Researcher: The target is the phage tail terminator protein from Sphingomonas: MHLALSPVVEQLKQGGYRNVEGLLEFADLREAPRAMPYLAVVPISEDAEGNKLSGRRDQLVYAGLSIMIVLDASRRHTAGIAEDVKTETDRVKDIVVGWTHPEASRPFDYRGGRLVQRLSSAGGSAVVWEVRVMAPYHLRKAS

The starting nanobody, numbered sequentially along the chain, is: DVQLQASGGGSVQAGGSLRLSCVASQNIDDFLYLGWYRQVPGSQRERVALIFSDFTFYAGSVEGRFTISRDNAKNSIYLQMNNLKPEDSAVYYCRAGTFLAYWGQGTQVTVSS

Modelled complex:
């Protein structure tokens, strides 16, 4: 995976999020995060265009990332949950879409979103939403 | 709830191989996260190997020796452990799920000098 996750984590923190972690910190969670909103930045795909050069390699590679947003749903009415999801997904888009990762050749494009999971327990509930983004980089090698 | 049953542990001499298996109680096709962790008594569990979406990650101490894999038809996750060392001795736990992953029961691996 070419695009490092830490610049994205830092971009989200600079945009005001306190609880943002990368893949390895996310993978080590033992229980649902207690401080929300909680964001996890994880890699999801790479798609390469074919090499078009003779004697040299230059491939455009599209790197896909997921930004998962965990939101408290314990204080519910249904409209309140939907408003919270809209607010946080819009905020994440504002921070990341159009921003150029240091290793990318062009800014992140928005690629979609979805409900990932609902977390329920006797003590409360949460929803997990995904925002997918994609940015290209060049894979280059001399002959 | 998803239940994970780990097996395949045992005793081997250094340089030997073992293959750990973990069977899930439901379909793993849509699982985003598949992993193996290990724990020595008195220490925290440490991440050994991880499949996340299309990406694989290994701890530096096992890279090149261990291989994580999956078989969706059997709802199974594997850890092939080659060239085992005494420091690989631990209880190994599988972990799998979407956002909040589930833990399996551990399986003991013991590597003698």

Modeller: All structures and outcomes here are computed rather than measured, and real binding may differ.

Researcher: Does F52Y/F99I in the binder leave predicted binding intact?

Modeller: No, it is predicted to impair binding. In CDR2, Y52 keeps target L23 and V42 but trades F26 for P43. In CDR3, I99 still meets target F26, M68, V70 and V128, but loses L29, P33, Y38, L119 and the backbone hydrogen bond to Q117. Isoleucine may be too small for this hydrophobic patch, though either edit could be responsible.

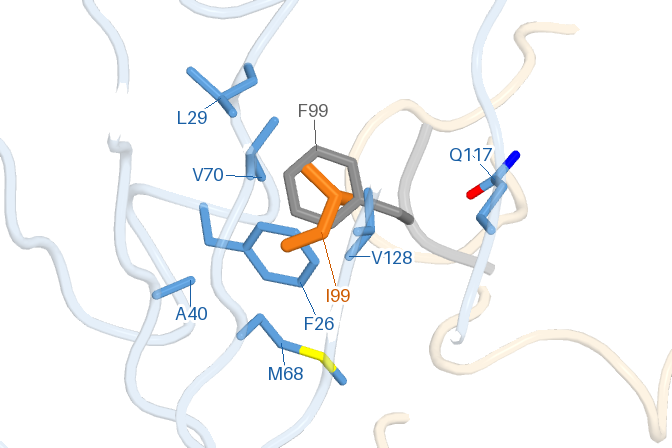
F99I is shown near target F26, M68, V70 and V128, with the old side chain gray, the new one orange and target residues blue. Only one of the repeated predictions is pictured each time, with dashes for its possible hydrogen bonds; the discussion ignores those that don't recur across predictions.

Researcher: How does F52L/F99L rate: helpful, harmful or neutral?

Modeller: Harmful, by prediction. Leucines replace the rings that lie against target L23, F26 and V42 and across the patch around M68. The mutant cannot be placed reliably, so its contacts are unknown. Hydrophobicity alone seems insufficient at one or both positions.

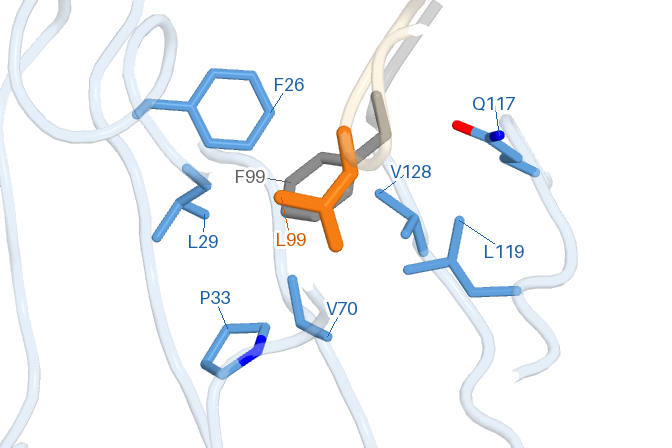
F99L is shown with target F26, L29, V70, L119 and V128.

Researcher: Which is predicted to bind more tightly, L32F/R95K or the starting design?

Modeller: Neither; they look equivalent in the predictions. In CDR1, F32 keeps leucine's contact with target M68 and adds R114 and V116. In CDR3, K95 keeps arginine's hydrogen bond to the target backbone at A27 but loses that at L29. The effects may be small or may cancel. The starting design stays.

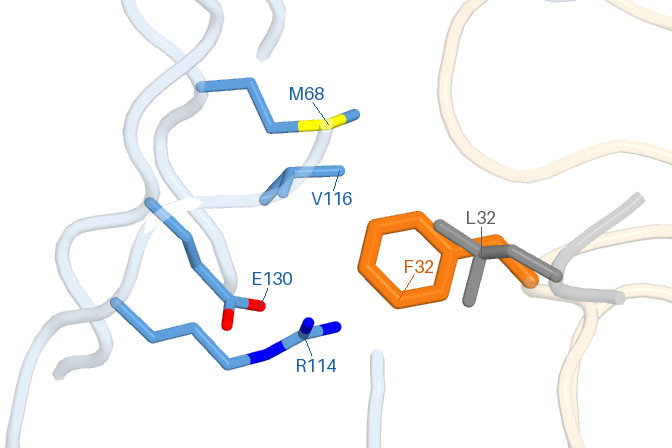
L32F is shown with target M68, R114, V116 and E130.

Researcher: Any binding penalty expected from L32Q?

Modeller: None; it is a predicted bonus, and this becomes the best design so far. Leucine rests against target M68, whereas glutamine only grazes M68 and R114, and binder F99 loses target Y38. These contacts don't explain the gain. Perhaps a polar side chain suits a partly exposed position.

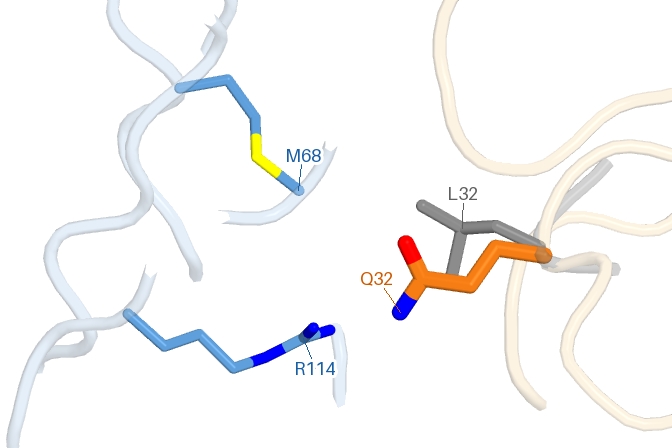
L32Q is shown beside target M68 and R114.

Researcher: Suppose T98L is added to the L32Q design. What happens?

Modeller: Binding is expected to weaken, so T98 stays. This CDR3 threonine lightly touches target Q117, while leucine lies against F26 and A27. Binder Y33 and Y37 lose hydrogen bonds to target A27 and D28, respectively, and binder L50 loses target L23. The larger side chain may win its contacts by unsettling its neighbours.

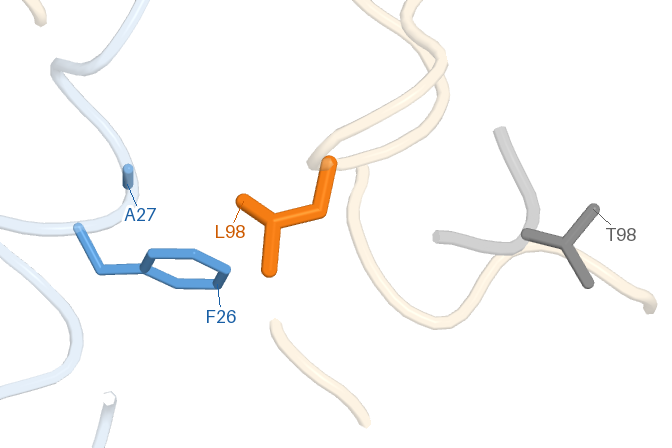
T98L is shown with target F26 and A27, the old binder laid onto the new pose.

Researcher: Does modelled binding survive F99N intact?

Modeller: No, the predicted impairment is severe. Binder F99 sits among target F26, M68, V70 and V128, and its backbone hydrogen-bonds to Q117. No dependable arrangement emerges with asparagine, which is probably too small and polar for those hydrophobic neighbours.

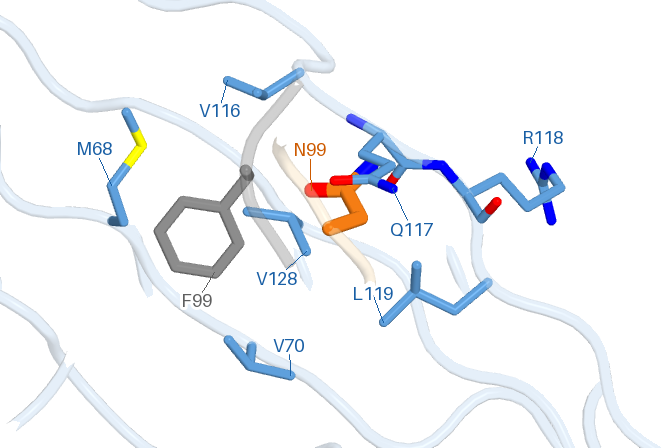
F99N is laid onto the earlier design's pose, with target M68, V70, Q117 and V128.

Researcher: Does F55N help, hurt or make no difference?

Modeller: It hurts predicted binding badly. In CDR2, F55 lies along the target strand from P43 to E46, whereas asparagine only brushes P43. Binder Y33 also loses target A27, and new contacts from binder R47, L50 and F52 don't compensate. A broad ring seems to cover this strand as a small amide cannot.

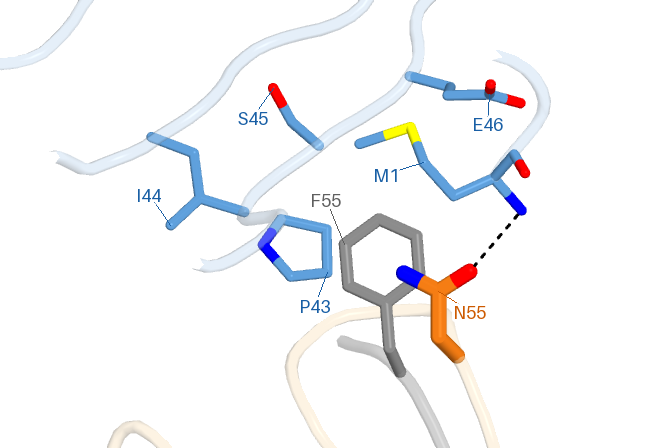
F55N is shown with target M1 and P43 through E46.

Researcher: Between Y33R and the best design so far, which is modelled to bind more tightly?

Modeller: The best design so far, by a wide predicted margin. In CDR1, Y33 rests on target F26 and A27 and hydrogen-bonds to the A27 backbone. The mutant's placement is uncertain, but a flexible, charged arginine is plausibly a poor match for this nonpolar part of the helix.

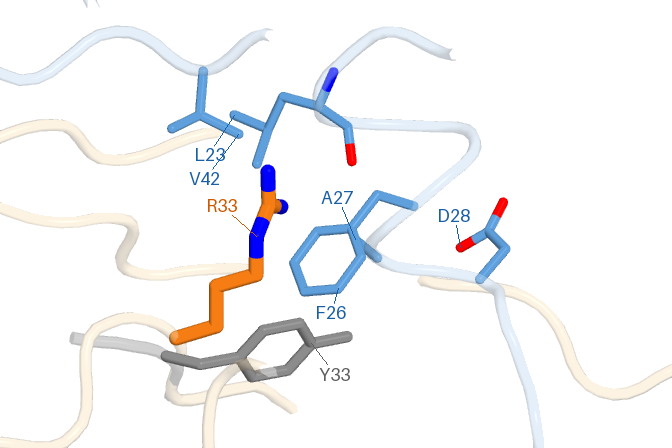
Y33R is laid onto the earlier design's pose, with target L23, F26, A27 and D28.

Researcher: Is there a predicted penalty for F55T?

Modeller: Yes, a large one is predicted. The ring spanning target P43 to E46 is removed, and the resulting complex is too uncertain to assign contacts. Threonine, like asparagine, probably offers too little surface to cover that strand.

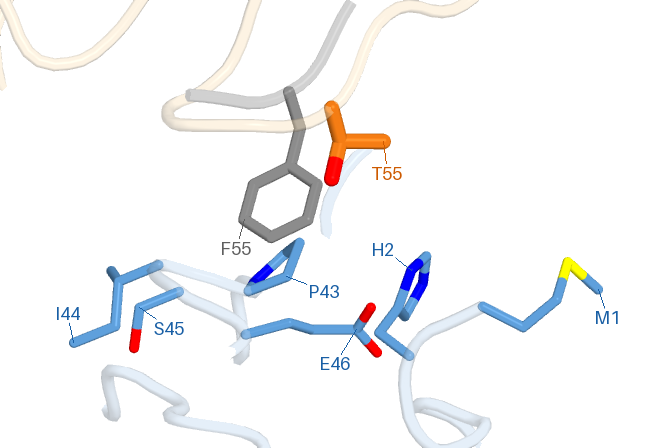
F55T is shown with target M1, H2 and P43 through E46.

Researcher: Does F52H retain, exceed or fall short of the computed binding of the best design so far?

Modeller: It is predicted to fall short. Histidine keeps target L23 and V42 and adds a hydrogen bond to the P43 backbone, but loses F26. Binder F99 also gains target L29 and Y38. The hydrophobic surface facing binder position 52 apparently favors a nonpolar ring over an extra hydrogen bond.

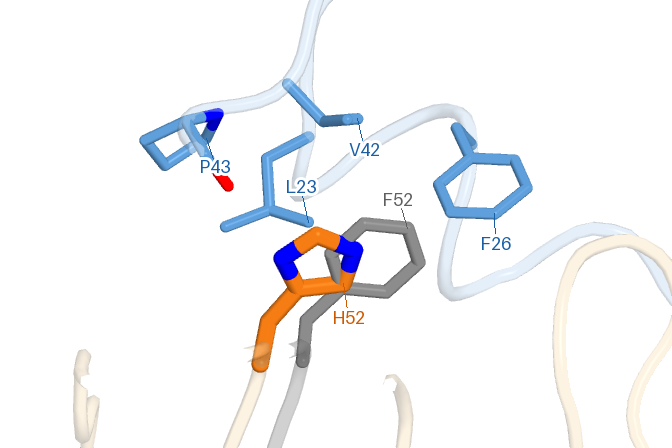
F52H is shown with target L23, F26, V42 and P43.

Researcher: What would F99R do to the binder?

Modeller: Predicted binding would weaken greatly. Phenylalanine's packing against target F26, M68, V70 and V128 gives way to a complex with no trustworthy geometry. Arginine is large, but burying its charge among those side chains is probably costly.

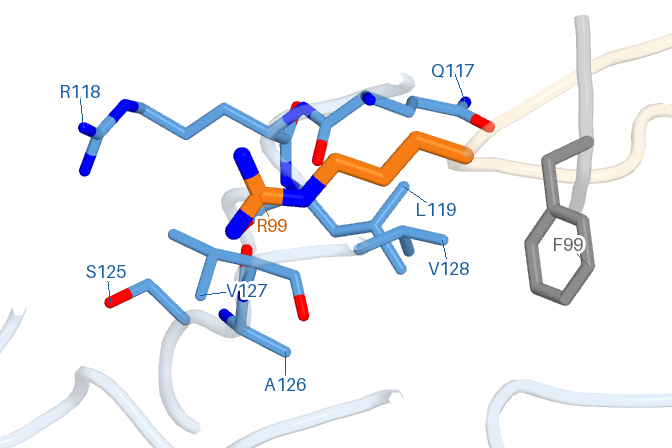
F99R is laid onto the earlier design's pose, with target Q117, R118, L119 and V128.

Researcher: Does S53N/D54E leave predicted binding intact?

Modeller: Yes, and it is predicted to improve it, so both CDR2 edits join L32Q. N53 keeps serine's contact with target I44 and adds a hydrogen bond to the P43 backbone. Where D54 only skims target I44, E54 meets S45 and hydrogen-bonds to the E46 backbone. Binder Y37 loses its bond to target D28. Longer polar side chains may reach the strand more easily, though neither edit can be credited alone.

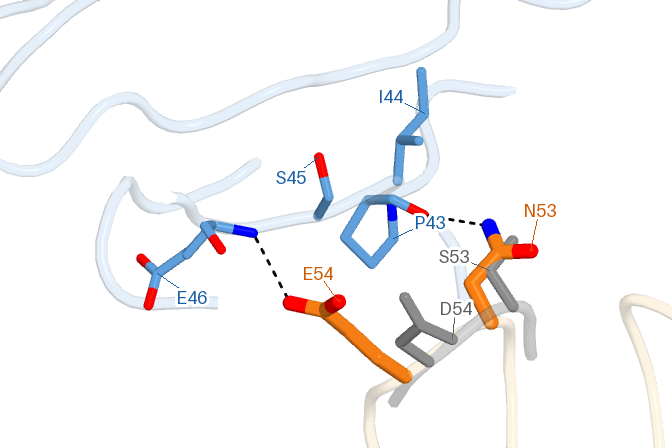
S53N/D54E is shown along target P43, I44, S45 and E46.

Researcher: How would you rate F55L on that design?

Modeller: It hurts greatly in the predictions. F55 covers target M1 and P43 through E46, while leucine keeps only P43. Binder E54 also loses target S45, although binder Y37 regains its bond to target D28. Since leucine is hydrophobic too, the ring's size and flatness probably matter.

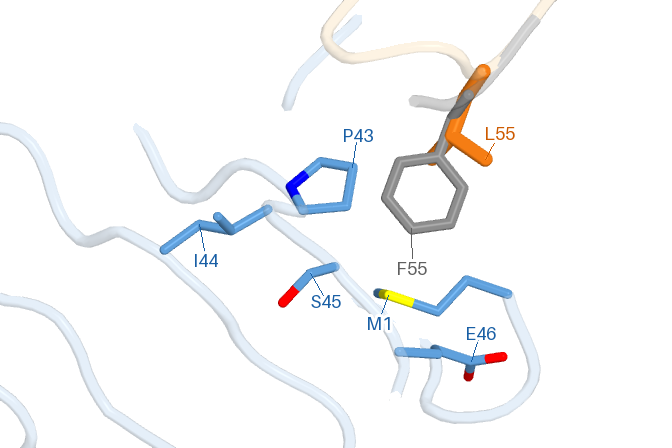
F55L is shown with target M1 and P43 through E46.

Researcher: Which has the tighter predicted binding, F55K or the best design so far?

Modeller: The best design so far is predicted to be much tighter. Lysine gives up the target strand and scarcely reaches M1. Binder L50, N53 and E54 lose their packing against target L23, I44 and S45, respectively, though binder Y37 again bonds to target D28. The ring may also help seat the surrounding loop.

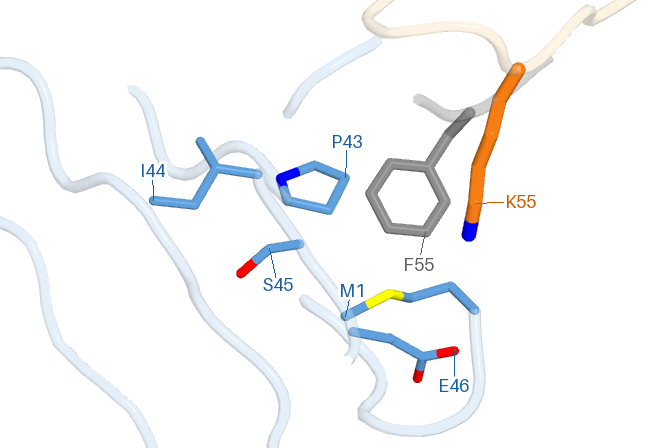
F55K is shown with target M1 and P43 through E46.

Researcher: Does Y33F carry any computed penalty?

Modeller: None; it brings a large predicted bonus and is carried forward. Removing the hydroxyl gives up the hydrogen bond to target A27's backbone, while the ring sits against F26 and A27. Nearby contacts shift: binder T98 packs against target V116 and Q117 instead of hydrogen-bonding to Q117, and binder L100 gains target F26. Binder F52 and F99 lose target F26 and V70, respectively. The hydroxyl may cost more to bury than its bond repays.

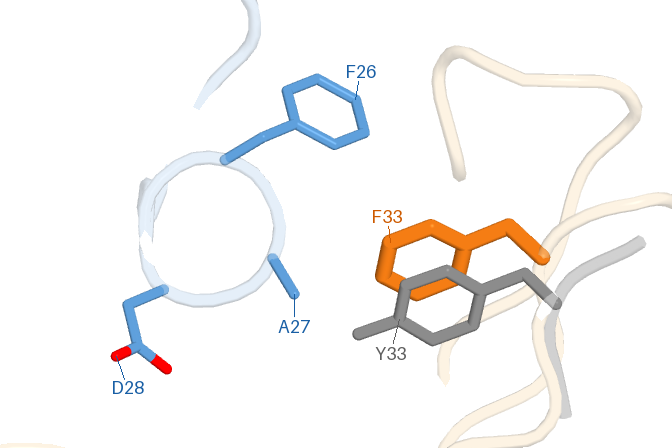
Y33F is shown with target F26, A27 and D28.

Researcher: Suppose Q32L/F52A goes into that design. What follows?

Modeller: Binding is expected to weaken. Q32 only skirts target M68, R114 and V116, while the restored leucine presses against F26, V42 and M68. A52 keeps target L23 but loses V42, and several CDR3 contacts shift. Both undoing an earlier favorable edit and removing a ring could contribute, and their shares can't be separated.

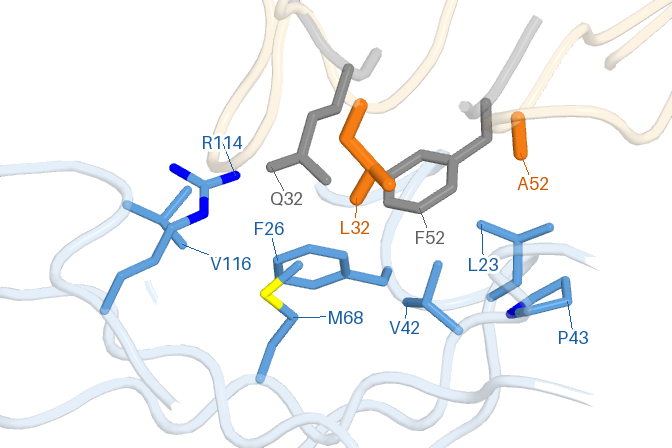
Q32L/F52A is shown with target L23, F26, V42, M68 and R114.

Researcher: Is modelled binding left intact by F57L/L100Y?

Modeller: No, it is predicted to suffer heavily. In CDR2, F57 rests on target L23 and L24, whereas leucine hardly reaches L24. In CDR3, Y100 keeps target L119 and the backbone bond to Q117, but exchanges F26, V70 and V128 for E31 and A32. Both edits give up hydrophobic packing, so either could explain the drop.

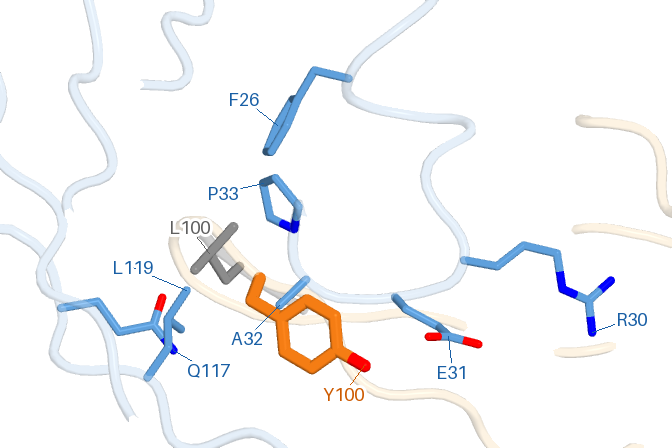
L100Y is shown with target F26, E31, A32, Q117 and L119.

Researcher: Is F57Y helpful, harmful or neutral?

Modeller: Neutral, by prediction, so F57 stays. Tyrosine meets target L23 and L24 just as phenylalanine does, suggesting that the ring does the work and the hydroxyl is tolerated.

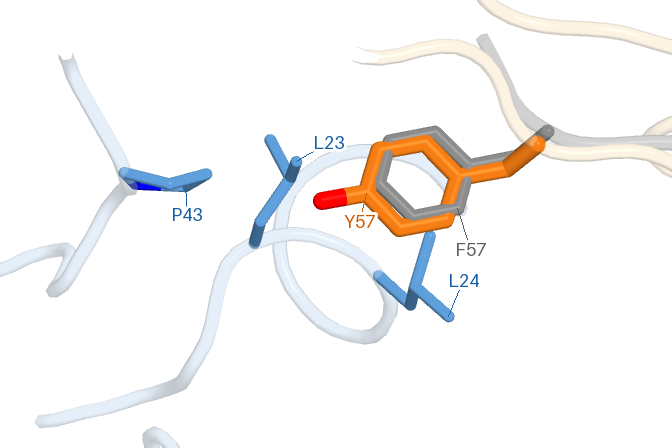
F57Y is shown with target L23, L24 and P43.

Researcher: Which design is best overall?

Modeller: L32Q/Y33F/S53N/D54E, which has a confidently modelled interface and far better predicted binding than the start: DVQLQASGGGSVQAGGSLRLSCVASQNIDDFQFLGWYRQVPGSQRERVALIFNEFTFYAGSVEGRFTISRDNAKNSIYLQMNNLKPEDSAVYYCRAGTFLAYWGQGTQVTVSS

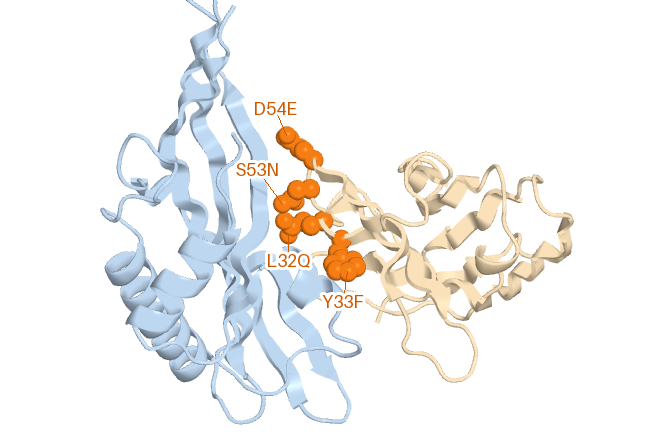
The whole final complex shows the target in pale blue and the binder in pale orange, with side chains that differ from the start as orange spheres.

Researcher: What does this target want from a binder?

Modeller: The predictions favor nonpolar rings at the core of the interface: binder F33 against target F26 and A27, F52 against L23 and V42, F55 along P43 to S45, and F99 among F26, A40, M68 and V128. Binder L100 adds to that last patch, and binder position 57 accepts phenylalanine or tyrosine against target L23 and L24.

Around the core, they favor polar binder residues: Q32, T98, and the N53/E54 pair beside the target strand. Binder Y37 and R95 hydrogen-bond to the target backbone around A27, and binder R47 forms a salt bridge with target D28, though no mutant isolates their value.

They disfavor asparagine, threonine, leucine or lysine at binder position 55, asparagine or arginine at 99, arginine at 33, histidine at 52 and leucine at 98. An extra contact or hydrogen bond is no guarantee of a predicted gain, especially when it comes at the expense of hydrophobic packing.